# Fitting a minibinder to a GyrI-like domain

How does a small helical protein grip a surface where oily side chains lie among charges and exposed backbone? It must cover the nonpolar patches while finding partners for the polar groups it takes away from water. That is the problem at this site on a GyrI-like small molecule binding domain-containing protein from Actinomycetota.

Target sequence: MTDRDLHSINDAPAIDYDHASDEPELVRAPRTTFVSVSGAGAPATPVWHRKKRLVTDIARQLATVGLAPEGQPAEHLQYHYLPSMPPTNIADFYSVNPLTELHYRALARVADDLTREDIAAARRTAPSPFDDDDEVEIHVIDQQLVIQVMHRGPFANELATLARLGVAADSFGVARSGPHQEIHLDPFTLDTPQDTLRTILRDPVS

Starting binder, 68 residues: MKVPIEKLDKLVDELYEELKAKYDVKKLTVEEVIDHVKEFGGEKGVPSDDSDSLWYMSAELRRKIREL

Backbone model:
């Protein structure tokens, strides 16, 4: 079997969801269930940080009753532009359309058998401020072929890492087939130094 | 990219005014922003204080250049 055959989802190696290599890799991400909240606009704003905190606080509460992984939740994001907007590839995802038109989900991993009643209970006890406009949803990402790489350090360097990921996707003969994904493995706020932060850059591909 | 430096400077100034109305961005020099518009960046290490601003400006400048 050649490297060209690895773009098939059944032939790609499976990964742990919150793990990536320092070199671009084509792998199979397993089906995973999340709690999520949607947002719009550029990342790194106070509202973006608040929504990330909301979902991770809910996941932390769910973990106390066995409905989410224990420990510090990784902070997941999905990003997309509306279908009416010009299409983007991997390398230029953030550089075709205005950042004000960006849409996202902030997500945290939870158990597959989660119910809306479980979310309601966790939300009542979570420390994050309650806002009636925050619609917390159950969101499932099915098993998918992804191209991904670990990004280490400041977010400013992400555009260069995305360019590397795009070159790798071309080498594998694949193209992005869904929302761009980022997984922040280390917690951070507006004031956190970025030089040691780890971020998985991941794109579903076909 | 074959854009005169004077035009790039004007684009960076316009983008800064646009972005600061919406986001907490720092004023950066045109040279700092252009280095991040280059395909692989120009330098190792970015000061954490500038990172979000460089990210915003680099992405938006690339978009403006595409529109020329």
């Amino acid at each position: 079997m050649t490297d060209r055959d690895l773009h098939s989802i059944n032939d790609a190696p499976a990964i742990d969801y919150d793990h990536a290599s320092d070199e671009p890799e084509l792998v199979r991400a397993p089906r995973t269930t999340f709690v999520s909240v949607s947002g719009a606009g550029a990342p790194a704003t106070p509202v973006w940080h608040r929504k990330k905190r909301l979902v991770t606080d809910i996941a932390r509460q769910l973990a106390t009753v066995g409905l989410a992984p224990e420990g510090q939740p990784a902070e997941h994001l999905q990003y997309h532009y509306l279908p009416s907007m010009p299409p983007t590839n991997i390398a230029d995802f953030y550089s075709v359309n205005p950042l004000t038109e960006l849409h996202y989900r902030a997500l945290a991993r939870v158990a597959d058998d989660l119910t809306r009643e479980d979310i309601a209970a966790a939300r009542r006890t979570a420390p994050s401020p309650f806002d009636d406009d925050d619609e917390v949803e159950i969101h499932v990402i099915d098993q998918q072929l992804v191209i991904q790489v670990m990004h280490r350090g400041p977010f400013a360097n992400e555009l260069a890492t995305l360019a590397r990921l795009g070159v790798a996707a071309d080498s594998f003969g694949v193209a992005r087939s869904g929302p761009h994904q980022e997984i922040h493995l280390d917690p951070f706020t507006l004031d956190t130094p970025q030089d040691t932060l780890r971020t998985i850059l991941r794109d579903p591909v076909s | 990219m074959k854009v005169p430096i004077e035009k790039l400077d004007k684009l960076v100034d316009e983008l800064y005014e646009e972005l600061k109305a919406k986001y907490d961005v720092k004023k950066l020099t045109v040279e700092e922003v252009i280095d991040h518009v280059k395909e692989f960046g120009g330098e190792k290490g970015v000061p954490s204080d500038d990172s979000d601003s460089l990210w915003y400006m680099s992405a938006e400048l690339r978009r403006k250049i595409r529109e020329l």

Every structure and binding outcome here comes from computation rather than experiment. Each variant is built from and compared with the best design so far, called the reference, and all substitutions are in the binder.

## 1. R62Y/R66H

In the binder's third helix, R62 lies against target S95 and L159, while R66 forms a salt bridge with target D92 and a hydrogen bond to the S95 backbone. What would you anticipate from R62Y/R66H?

A steep decline in predicted binding, with no reliable placement of the binder. Losing positive charge near the acidic D92 is a plausible cause.

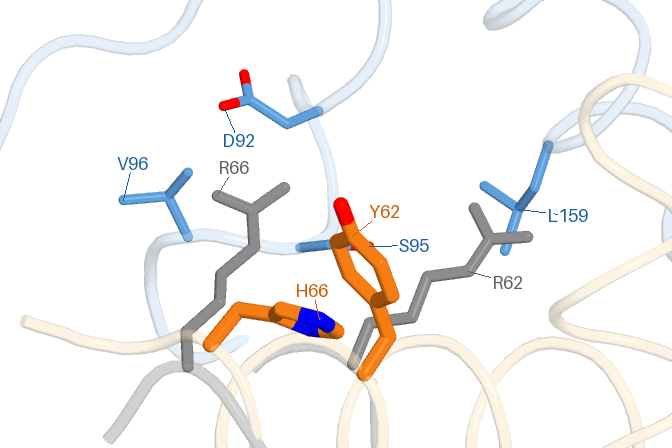
R62Y/R66H overlaid on the earlier pose, with old side chains gray, new ones orange, and target D92, S95, V96 and L159 blue. These views use one predicted model apiece and draw its polar contacts as dashes; the description keeps to bonds found in a majority of the models.

## 2. D52R/Y56F

Binder D52 hydrogen-bonds to target Q194; binder Y56 touches target A42 and bonds to the P43 backbone. Would D52R/Y56F give you a better binder?

No, a far worse one is predicted, and its pose is uncertain. Reversing a charge and removing a hydroxyl could each disturb the polar contacts of helix 3.

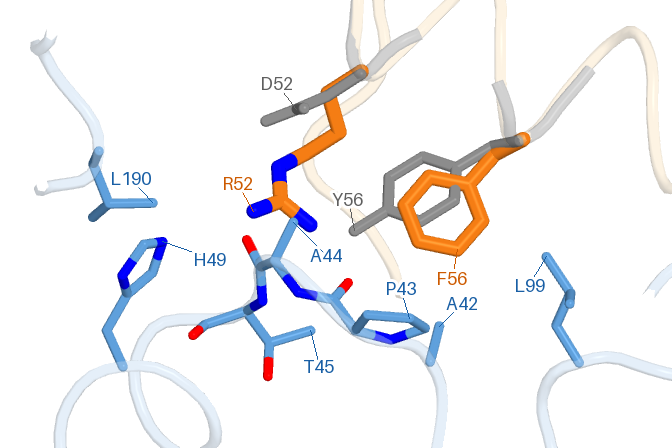
D52R/Y56F overlaid on the earlier pose, near target A42, P43, A44 and L190.

## 3. T29S/D52F/W55F

Binder W55 nestles among target P43, Y94, L99, F155 and A156. Binder D52 bonds to target Q194, and the binder's loop residue T29 has no lasting contact. Does T29S/D52F/W55F strengthen binding?

No, modelled binding weakens greatly. F52 finds target A44, F155, F188 and L190, but F55 reaches only Y94, A156 and L159. The smaller ring probably cannot span the surface that tryptophan covers.

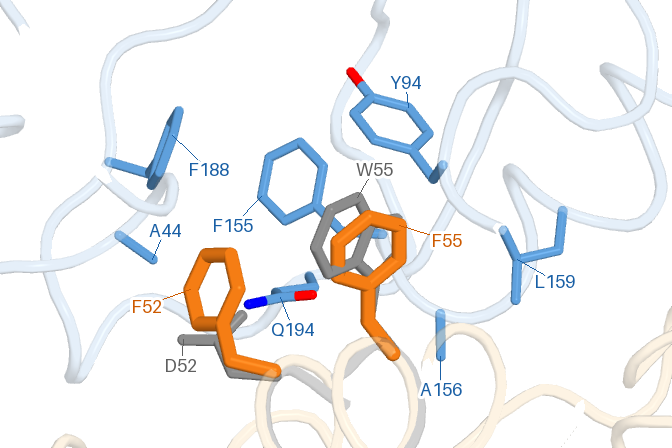
D52F/W55F with target A44, Y94, F155, A156, L159 and F188.

## 4. T29S/E32D

Neither T29 nor E32, in the binder's second helix, consistently touches the target. How does T29S/E32D affect the favourability of binding?

It goes up in the prediction, and this variant becomes the reference. The new residues also stay clear of the target, and binder R62 loses touch with target L159, so the contacts do not explain the gain.

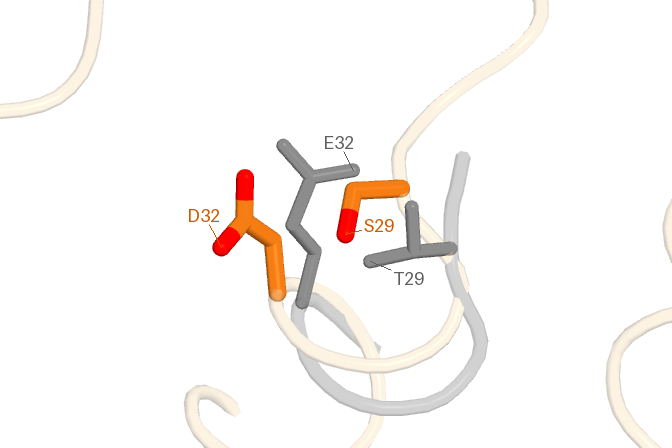
T29S/E32D, with no target residue near enough to draw.

## 5. H36Q/L54I/A59T

Binder H36 and L54 rest on target A156, with H36 also bonding to its backbone. Binder A59 touches target Y94 and bonds through its own backbone to S95. Does H36Q/L54I/A59T lose or gain affinity?

It loses much of its predicted affinity, and no dependable pose emerges. Isoleucine and threonine branch close to the backbone, which may strain helix 3 or crowd the target.

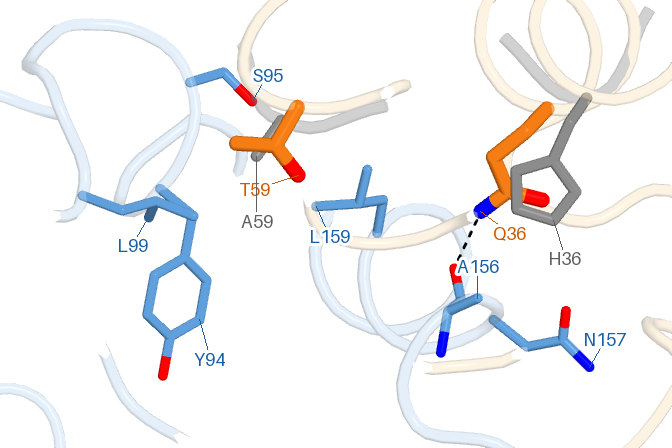
H36Q/A59T with target Y94, S95, L99 and A156.

## 6. D52F/S58N

Binder D52 bonds to target Q194, while binder S58 grazes target L159. What would you expect from D52F/S58N?

A decline in computed binding. F52 meets target A44, F155 and F188, and N58 leans on L159, but binder H36 and F40 lose their hold on target A156 and A160. The new packing may come at the expense of helix 2.

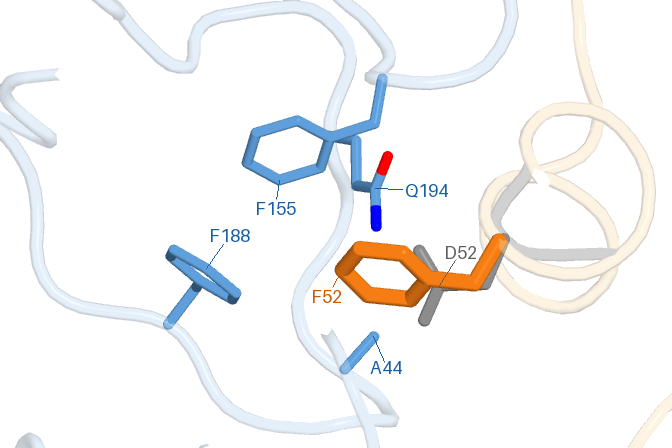
D52F with target A44, F155, F188 and Q194.

## 7. K22H/E60S

K22, in the binder's first helix, touches target T100. Binder E60 lies against target L99 and hydrogen-bonds to its backbone. Would ordering K22H/E60S get you a better binder?

No, the expected binder is much worse, with no settled position on the target. Serine may be too short to reach the L99 backbone, though K22H could share the blame.

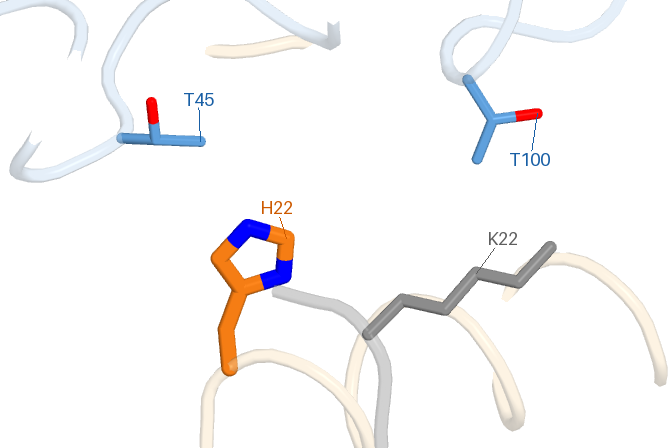
K22H overlaid on the earlier pose, beside target T45 and T100.

## 8. W55Y/R63H

Binder W55 covers the hydrophobic patch around target Y94, and binder R63 stretches along target S95 to P98. Does W55Y/R63H bring stronger binding?

No, predicted binding weakens sharply. The binder shifts: Y55 meets target Y94, F155, E158 and L159 but misses P43 and L99, while H63 stays along the same loop. As with phenylalanine, a smaller ring at 55 seems to leave the patch partly uncovered.

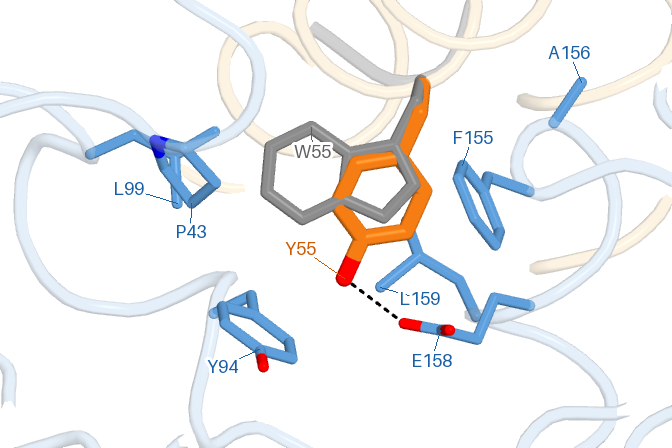
W55Y with target P43, Y94, L99, F155, E158 and L159.

## 9. D52K/R63Q

Binder D52 bonds to target Q194, and binder R63 follows the target's S95 to P98 loop. What does D52K/R63Q do to the favourability of binding?

It falls a long way in the model, leaving the pose unresolved. Charge reversal at 52, shorter reach at 63, or both may be responsible.

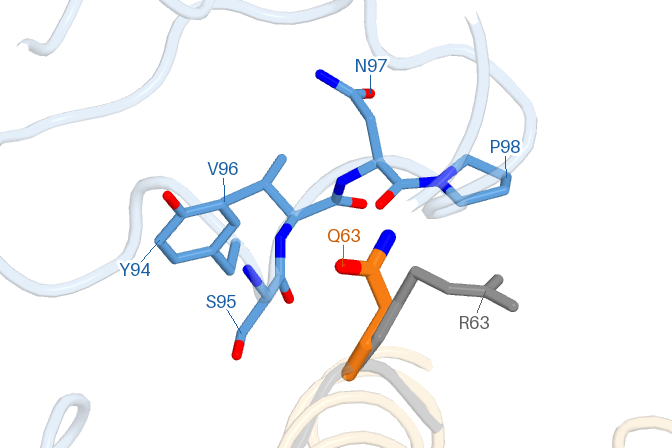
R63Q overlaid on the earlier pose, along target Y94 to P98.

## 10. S51I/R63L/R66K

Binder S51 hydrogen-bonds to target Q194 and the backbone of F155 and A156. Binder R63 and R66 engage the target loop from D92 to P98. Is affinity gained or lost with S51I/R63L/R66K?

A large loss is predicted, without a trustworthy pose. Isoleucine cannot make serine's side-chain hydrogen bonds, and replacing the arginines may compound the damage.

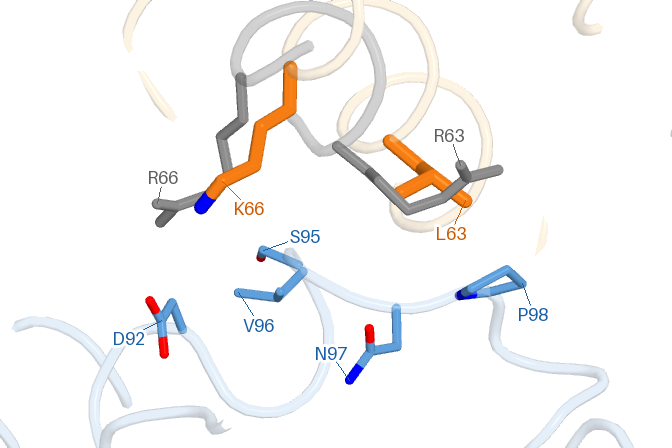
R63L/R66K with target D92 and S95 to P98.

## 11. K22E/R66H

Binder K22 rests on target T100, and binder R66 pairs with target D92. If you try K22E/R66H, what happens?

Predicted binding declines. E22 still touches T100, but H66 only brushes target S95. The missing salt bridge is the likeliest explanation.

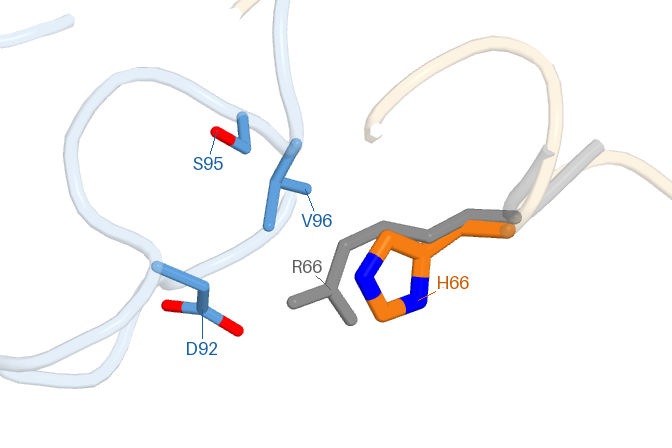
R66H with target D92, S95 and V96.

## 12. F40I/V46Y

F40, in binder helix 2, touches target A160, and V46, in the following loop, meets target P154 and A156. Would F40I/V46Y be a better binder to order?

Yes, it is predicted to be better and becomes the reference. Neither new residue keeps a regular target contact. Instead the binder repositions: its M1 makes a backbone hydrogen bond with target A44, and its I5 and V30 reach target T100 and L159, while its K22, Y23 and H36 give up contacts. The gain probably comes from this new seating.

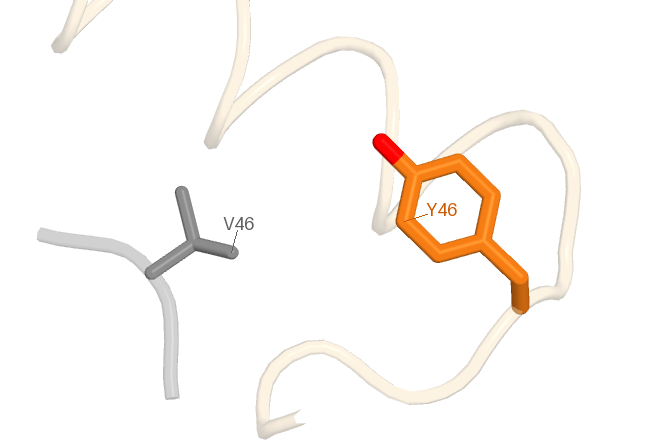
V46Y with the old binder overlaid on the new pose and no target residue close enough to show.

## 13. I34L/R63L

In this pose, binder I34 touches target N157, and binder R63 still lines target S95 to P98. Does I34L/R63L bind more strongly than the reference?

No, computed binding is far weaker. L34 adds target A156, but L63 loses S95, and hydrogen bonds from binder K38 and W55 to target N157 and E158 disappear. Extra nonpolar contact apparently fails to repay these losses.

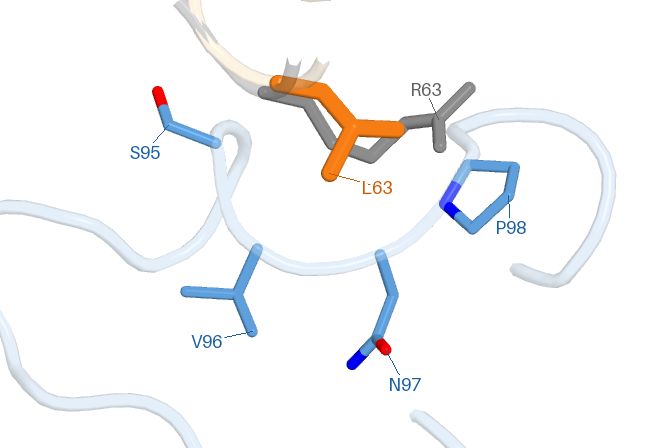
R63L with target S95, V96, N97 and P98.

## 14. K38R/S58L/R66K

Binder K38 bonds to target N157, S58 skims target L159, and R66 touches target S95 while pairing with D92. How does the favourability of binding respond to K38R/S58L/R66K?

It drops steeply in the prediction, and the binder cannot be placed with confidence. Charge is preserved, so the geometry of the charged groups, or leucine's bulk, may be at fault.

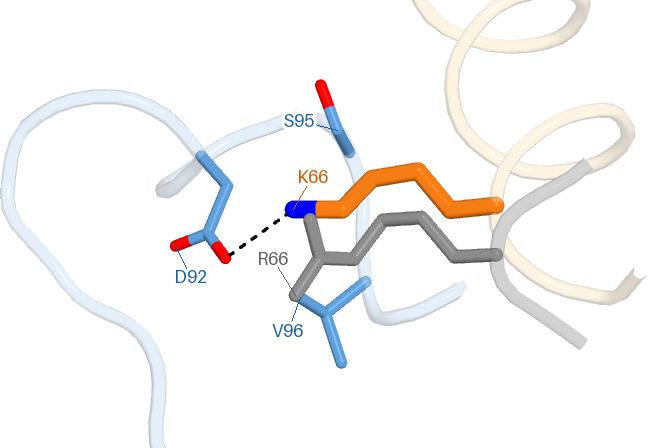
R66K with target D92, S95 and V96.

## 15. K2Y/S51L/E60W

Binder K2 lightly touches target L190 and D191. Binder S51 bonds to target F155, A156 and Q194, and binder E60 to the target's L99 backbone. Does K2Y/S51L/E60W gain or lose affinity?

It loses heavily in modelled affinity, with no convincing pose. Bulky replacements at 51 and 60 probably forfeit the hydrogen bonds to the target backbone.

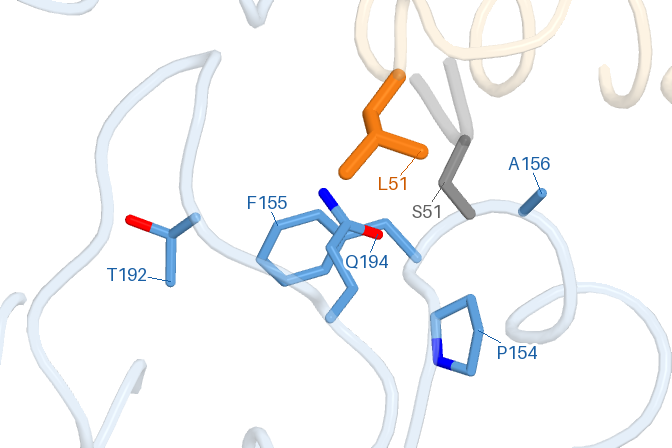
S51L with target P154, F155, A156 and Q194.

## 16. K2N/S58A/R62K

Binder R62 now forms a salt bridge with target D92. Binder K2 just reaches target L190 and D191, as S58 does target L159. What outcome would you anticipate for K2N/S58A/R62K?

A decline in predicted binding. N2 and A58 remain marginal contacts, while K62 rests on target S95 without the bridge. Lysine may lack the reach of arginine's broad charged tip.

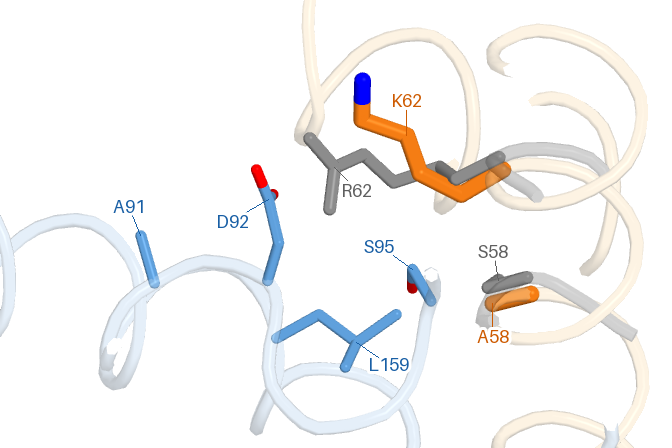
S58A/R62K with target A91, D92, S95 and L159.

## 17. G41A/Y46V/P47S

G41 in binder helix 2, like Y46 and P47 in the next loop, makes no persistent target contact. Would G41A/Y46V/P47S give you a better binder?

Yes, according to the prediction, and it becomes the reference, with valine restored at 46. The new residues stay off the target; binder I34 gains target A160, and binder S51 loses its bond to target Q194. These contacts hardly explain the result, though alanine may steady the helix better than glycine.

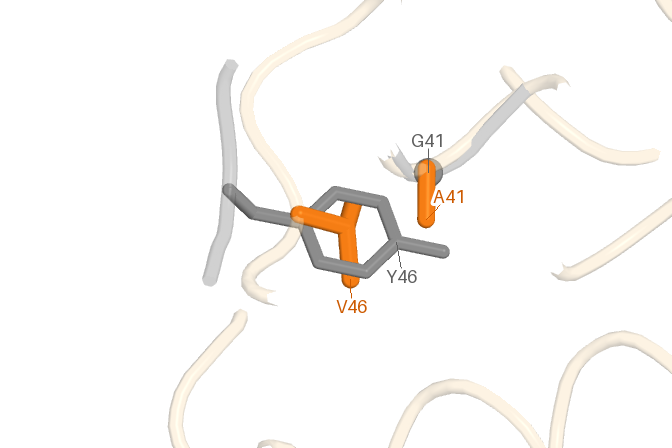
G41A/Y46V, with no target residue within drawing range.

## 18. S58V/R63K

Binder S58 sits at the edge of target L159, and binder R63 spans target S95 to P98. Does S58V/R63K bring about stronger binding?

No, modelled binding weakens. V58 presses on L159, but K63 reaches only target S95 and V96, and binder E60 and I5 let go of target L99 and T100. Reduced coverage of this stretch likely outweighs the added packing.

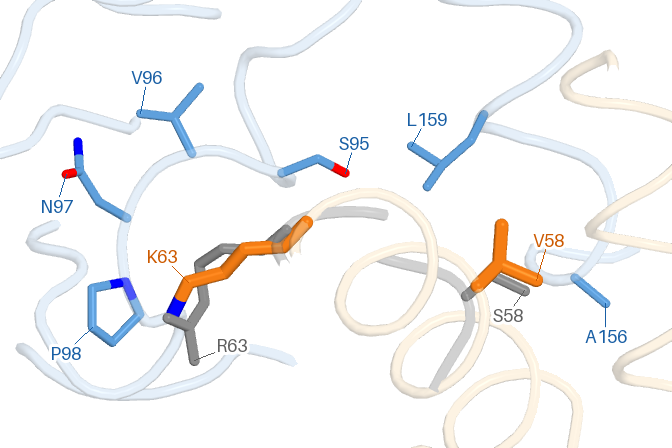
S58V/R63K with target S95 to P98, A156 and L159.

## What the target asks of a binder

The best design is variant 17, which carries T29S/E32D/F40I/G41A/P47S relative to the start. It is predicted to bind far better than the starting binder, through a confidently modelled interface.

Final sequence: MKVPIEKLDKLVDELYEELKAKYDVKKLSVEDVIDHVKEIAGEKGVSSDDSDSLWYMSAELRRKIREL

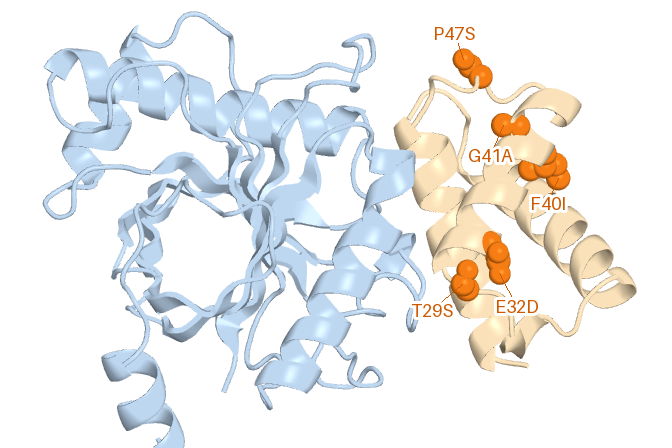
The final complex, with the target pale blue, the binder pale orange, and side chains that differ from the start as orange spheres.

The predictions favour keeping binder helix 3 intact. At its centre, a broad aromatic W55 covers target P43, Y94, L99, F155 and L159 and hydrogen-bonds to E158. Small residues suit the close approaches: binder S51 against target F155 and A156, and binder A59 against target Y94 and L99. Binder D52 sits by target A44, and binder E60 bonds to the target's L99 backbone. Arginines at 62 and 66 pair with target D92, while another at 63 lines target S95 to P98. Around this core, binder V30, I34 and K38 engage the target helix from N157 to A160, and binder M1 and I5 hold target A44 and T100.

The predictions disfavour smaller rings at 55, bulk at 51, aromatic or positive residues at 52, changes at 58 or 60, and replacements for these arginines, even lysine. Because substitutions come in groups, each preference is an inference. The predicted gains all come from helix 2 and its flanking loops, at positions that end up without lasting target contact, which suggests preserving the binding face and adjusting the framework that presents it.